# An antibody Fv against L-dopachrome isomerase

The starting design was an antibody Fv that sat against a gammaproteobacterial L-dopachrome isomerase mainly through its heavy-chain loops. All structures and binding effects here are model predictions, not experimental findings.

Target: MPYLKIQTNLPHDDNTRQNFLKKASAAVASELGKPESYVMVAFDPVIPMMFAGKDAPCAFMELKSIGLPESKTTALSKSLCNLIESELGIPSARSYIEFSDAPRAMWGWDRKTF

Starting design: VH: QVQLVQSGAEVKKPGSSVKVSCKASGGSGIDNIISWVRQAPGQGLEWMGWIVIVFRDANYAQKFQGRVIITADESSNTAYMELNSLKSEDTAVYYCAKGGDELDDDDDSFYYLILNIWGQGTMVTVSS VL: DIVLTQTPLSLPVSLGDQASISCRSSQSLVELGGTNQLHWYLQKPGQSPKLLIYKASNRASGVPDRFSGSGSGTDFTLKISRVEAEDLGVYFCSQPDKKNRLTFGAGTKLELK

Binder residues carry H: or L: for the heavy or light chain, and target residues have no prefix. Numbering is sequential along each chain.

In CDR-H1, H:I30 rested on W109, K112 and F114, while CDR-H2 covered P35, S37, Y38 and W109. CDR-H3 formed salt bridges with K34, K72 and R104, and CDR-L1 reached the surface around K72. Each round mutated the best design so far, called the baseline.

## CDR-H3 and its neighbours

Round 1 introduced H:D107→Y / H:Y112→F / L:N100→Q, and the predicted effect on binding was favorable. H:D107 had touched P69 and paired with K72. The tyrosine instead lay against M1, I66, R104 and F114, with a hydrogen bond to R104 and a backbone hydrogen bond to K34. This largely nonpolar patch plausibly suited a ring.

H:F112 kept P35 but lost K34 in this model. L:Q100, longer than the asparagine that had grazed K34, hydrogen-bonded to the backbone of A29 and K34. No single mutation could be credited, and all three entered the baseline.

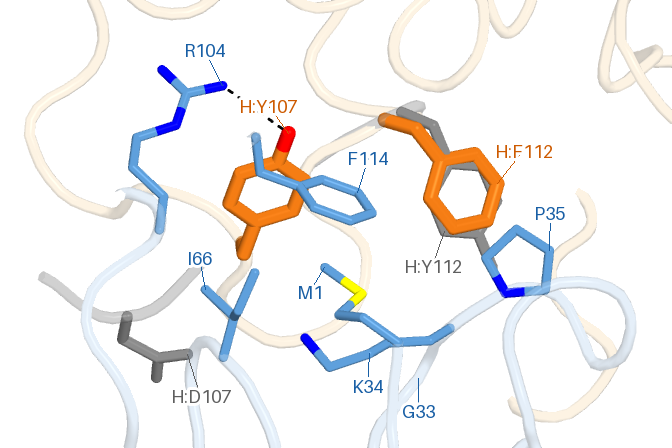
H:D107→Y / H:Y112→F near M1, K34, P35, I66, R104 and F114, with the old binder laid onto the new pose, old side chains gray, new ones orange and target residues blue. Only one of the repeated predictions is pictured each time, with dashes for its possible hydrogen bonds; the text counts only contacts that most of the models share.

When H:D31→V / H:Y107→E was applied in round 2, predicted binding weakened greatly. H:V31 traded a salt bridge with R104 for contact with Y38. H:E107 lost the tyrosine's whole patch and only brushed S71, and the pose shifted. A carboxylate was probably a poor substitute for the ring, though H:V31 may have shared the blame. The baseline stood.

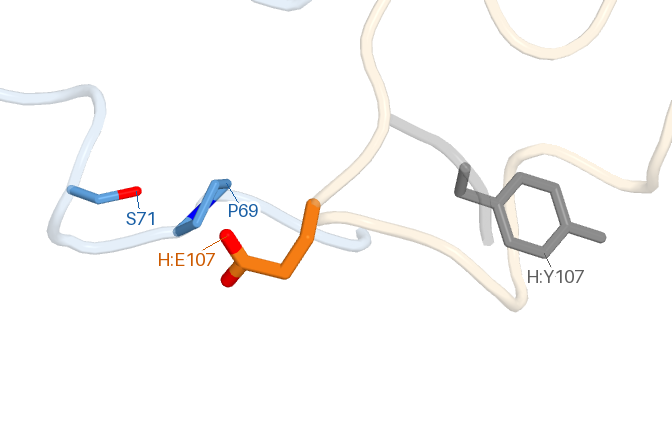
H:Y107→E with P69 and S71, the old binder laid onto the new pose.

Round 3 considered H:F110→Y, which improved modelled binding. Both residues lay on G33 and made the same backbone-to-backbone hydrogen bond, so the local contacts did not explain the gain. Elsewhere, L:L32 picked up K72 and L76, while H:D31 lost its bridge to R104. The tyrosine was carried forward.

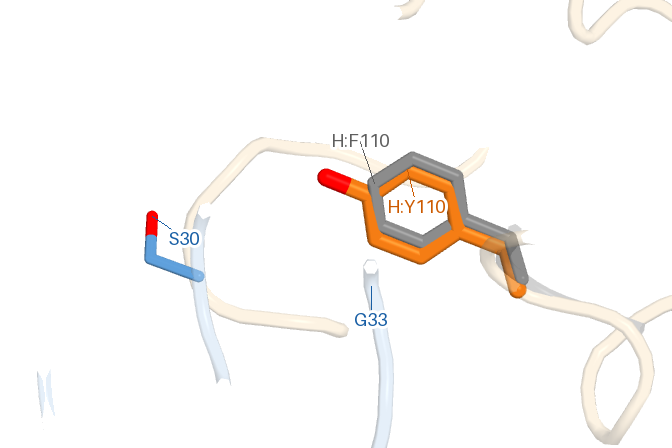
H:F110→Y beside S30 and G33.

Round 4 set H:Y107→D / H:F112→Y against the baseline, and the predicted advantage went to the baseline. H:D107 returned to P69 and K72, while either ring at H:112 touched K34 and P35. H:D31 gained M1, R104 and F114, apparently without making up for the tyrosine's departure. This discarded reversal supported the two heavy-chain mutations of round 1 as a pair.

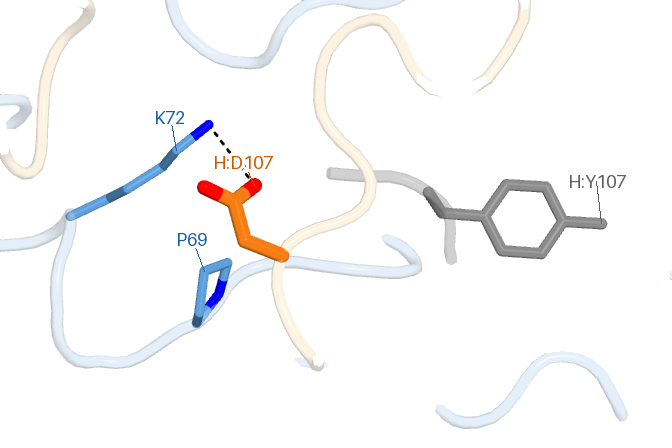
H:Y107→D with P69 and K72, the old binder laid onto the new pose.

With H:D57→Y / H:S109→N / H:Y110→R in round 5, the Fv was predicted to bind far less readily. H:Y57 still touched S37 but lost the hydrogen bond. H:N109 kept its bond to K72 and touched G33, but lost the bond to the target's L32 backbone. H:R110 retained the backbone bond to G33 without the ring's packing. These losses may have added up, and nothing was kept.

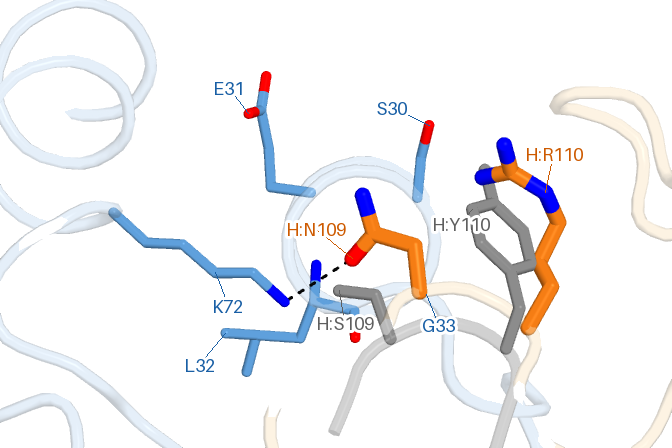
H:S109→N / H:Y110→R with target residues S30 to G33 and K72.

## Around P35, S37 and Y38

Round 6 introduced H:I33→E / H:F55→M / H:D108→E, and the computed effect was strongly unfavorable. Previously, H:I33 had touched P35 and Y38, H:F55 had covered S37, Y38 and W109, and H:D108 had paired with K72. The variant could not be placed reliably, so its contacts were unknown. Putting a charge beside P35 and Y38 was one possible cost. The baseline stayed.

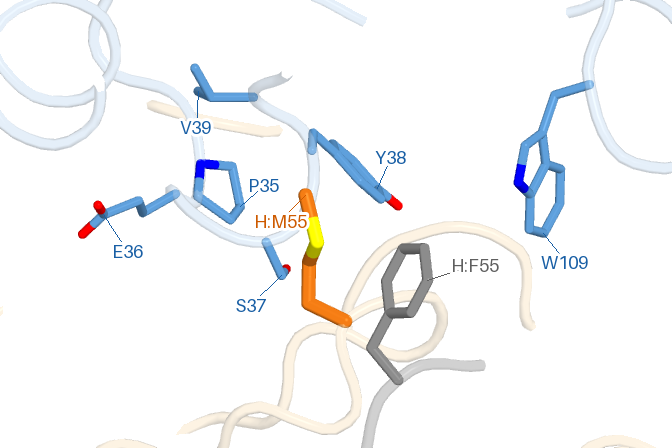
H:F55→M near P35 to V39 and W109, the variant laid onto the earlier design's pose.

When round 7 applied H:F112→N / L:E31→H, expected binding fell sharply. H:F112 had rested on K34 and P35, whereas L:E31 had no stable contact in the baseline. Again no trustworthy pose emerged. Losing the ring against proline seemed the likelier cause, but neither mutation was isolated, and both were dropped.

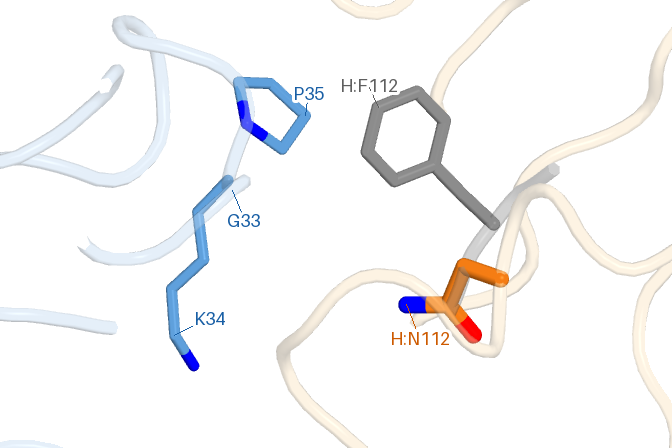
H:F112→N beside G33, K34 and P35.

Round 8 considered H:F55→Y / H:D57→N, which greatly worsened predicted binding. H:Y55 kept the phenylalanine's partners, but H:N57 lost the hydrogen bond to S37, perhaps because an amide is a weaker acceptor than a carboxylate. The salt bridges from H:D101 to R104 and H:D108 to K72 also disappeared, although new hydrogen bonds reached the backbone of S30 and E36. Neither mutation was retained.

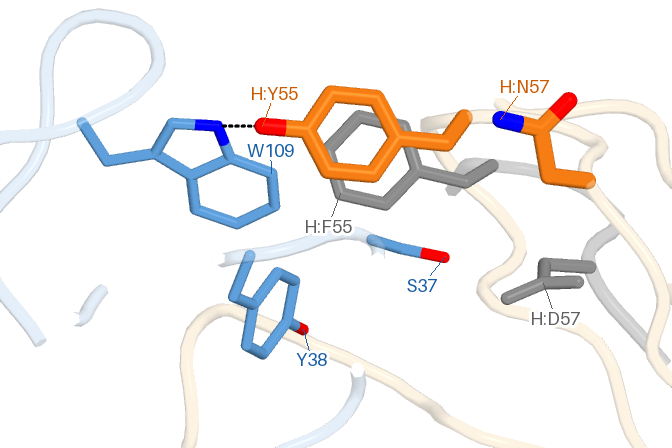
H:F55→Y / H:D57→N with S37, Y38 and W109.

## The light chain and the middle of CDR-H3

Round 9 compared L:L32→F / L:L38→V / L:Q100→P with the baseline, which held the predicted advantage and remained. L:L32 had contacted E31, K72, A75 and L76, whereas phenylalanine reached only S71. Neither residue at L:38 made a lasting contact. Proline, lacking glutamine's side-chain amide, gave up the bonds to A29 and K34. Either loss could have mattered.

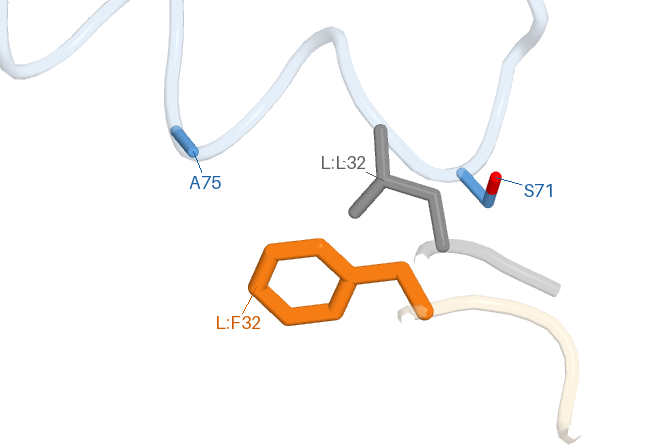
L:L32→F with S71 and A75, the old binder laid onto the new pose.

Carrying H:D106→W / L:L32→W / L:G33→Q in round 10, the Fv was expected to bind less readily. H:W106 exchanged a salt bridge with R104 for packing against I66 and R104 and a backbone hydrogen bond to K34. L:W32 lost the leucine's contacts, and L:Q33, like the glycine, only skimmed the target. As in round 9, a bulky ring may have fitted poorly at L:32. The variant was set aside.

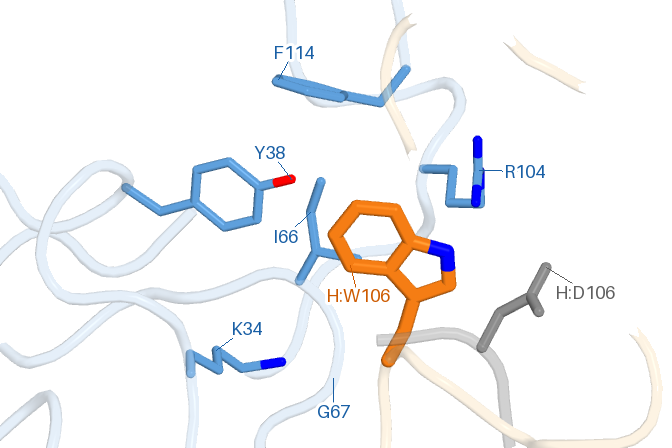
H:D106→W among K34, Y38, I66, G67, R104 and F114.

## The heavy-chain loops around W109 and R104

Round 11 introduced H:I30→L, with an unfavorable predicted effect. Leucine kept W109, K112 and F114 but lost T113. Because the two residues are isomers, the result suggested that branching near the backbone fitted this surface better. Isoleucine stayed.

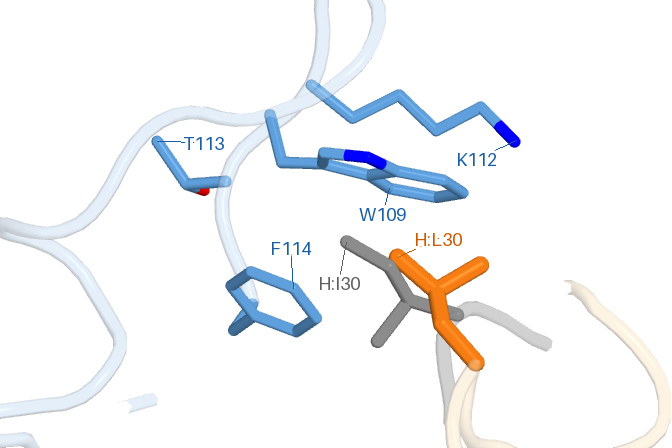
H:I30→L against W109, K112, T113 and F114.

When H:V54→W / H:F55→S was applied in round 12, modelled binding strengthened. Valine had touched only W109, whereas tryptophan spanned S37, Y38 and W109 and hydrogen-bonded to Y38. H:S55 replaced the phenylalanine's packing with a hydrogen bond to S37, and H:I33 lost P35 and Y38. The aromatic role seemed to have moved one position along, with serine perhaps making room. The pair entered the baseline together.

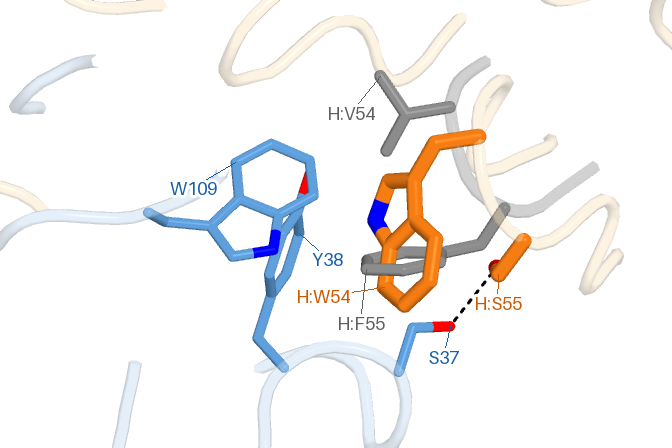
H:V54→W / H:F55→S with S37, Y38 and W109.

Round 13 considered H:S28→R, which left predicted binding about the same. Serine's backbone hydrogen bond to K112 gave way to contact with R104, bringing two positive charges together. A new salt bridge from H:D105 to R104 may have offset that cost. The baseline kept serine.

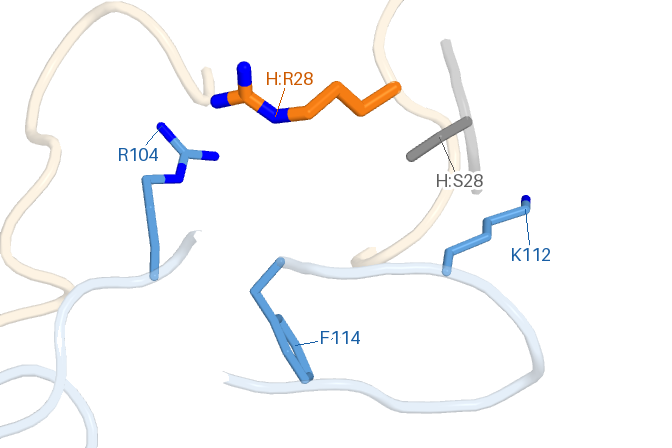
H:S28→R near R104, K112 and F114.

Round 14 set H:D106→A against the baseline, and the prediction was roughly a tie. In this baseline the aspartate only grazed I66, G67 and R104, and alanine grazed R104, so there was probably little to lose locally. H:S28 and H:D108 lost their bonds to K112 and K72 without evident cost. The mutation was not adopted.

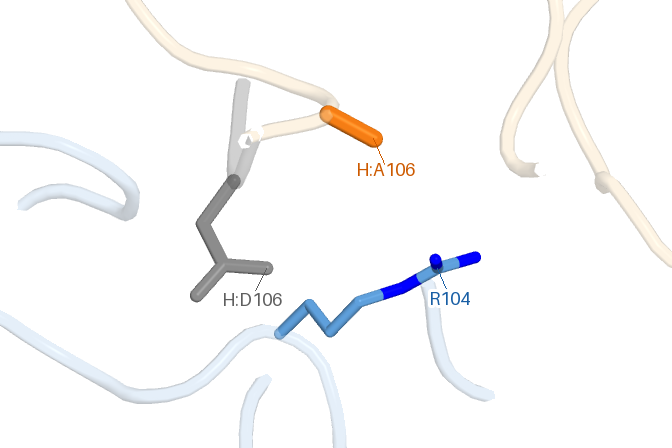
H:D106→A beside R104.

## The whole interface

The best design came from round 12 and was predicted to bind far better than the start. It carried H:V54→W / H:F55→S / H:D107→Y / H:F110→Y / H:Y112→F / L:N100→Q.

Final design: VH: QVQLVQSGAEVKKPGSSVKVSCKASGGSGIDNIISWVRQAPGQGLEWMGWIVIWSRDANYAQKFQGRVIITADESSNTAYMELNSLKSEDTAVYYCAKGGDELDDDYDSYYFLILNIWGQGTMVTVSS VL: DIVLTQTPLSLPVSLGDQASISCRSSQSLVELGGTNQLHWYLQKPGQSPKLLIYKASNRASGVPDRFSGSGSGTDFTLKISRVEAEDLGVYFCSQPDKKQRLTFGAGTKLELK

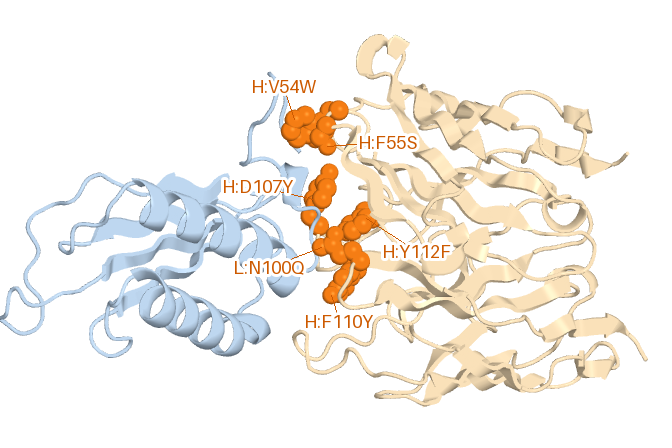
The final complex, with the target pale blue, the binder pale orange and side chains that differ from the start as orange spheres.

The predictions favored aromatic side chains at the main contact sites: H:Y107 against M1, I66, R104 and F114, H:F112 on K34 and P35, H:Y110 on G33, and H:W54, paired with a small H:S55, across S37, Y38 and W109. At H:30 they preferred isoleucine to leucine. Only the preferences at H:30 and H:110 were isolated by single mutations.

The favored design also kept polar partners: H:D57 for S37, H:D101 for R104, H:D108 for K72, and H:S109 and L:Q100 for the target backbone between A29 and K34. H:28 and H:106 each tolerated a substitution. The predictions argued against combinations that put an acid at H:107 or H:33, removed the ring at H:110 or H:112, replaced H:D57, or placed a bulky aromatic at L:32.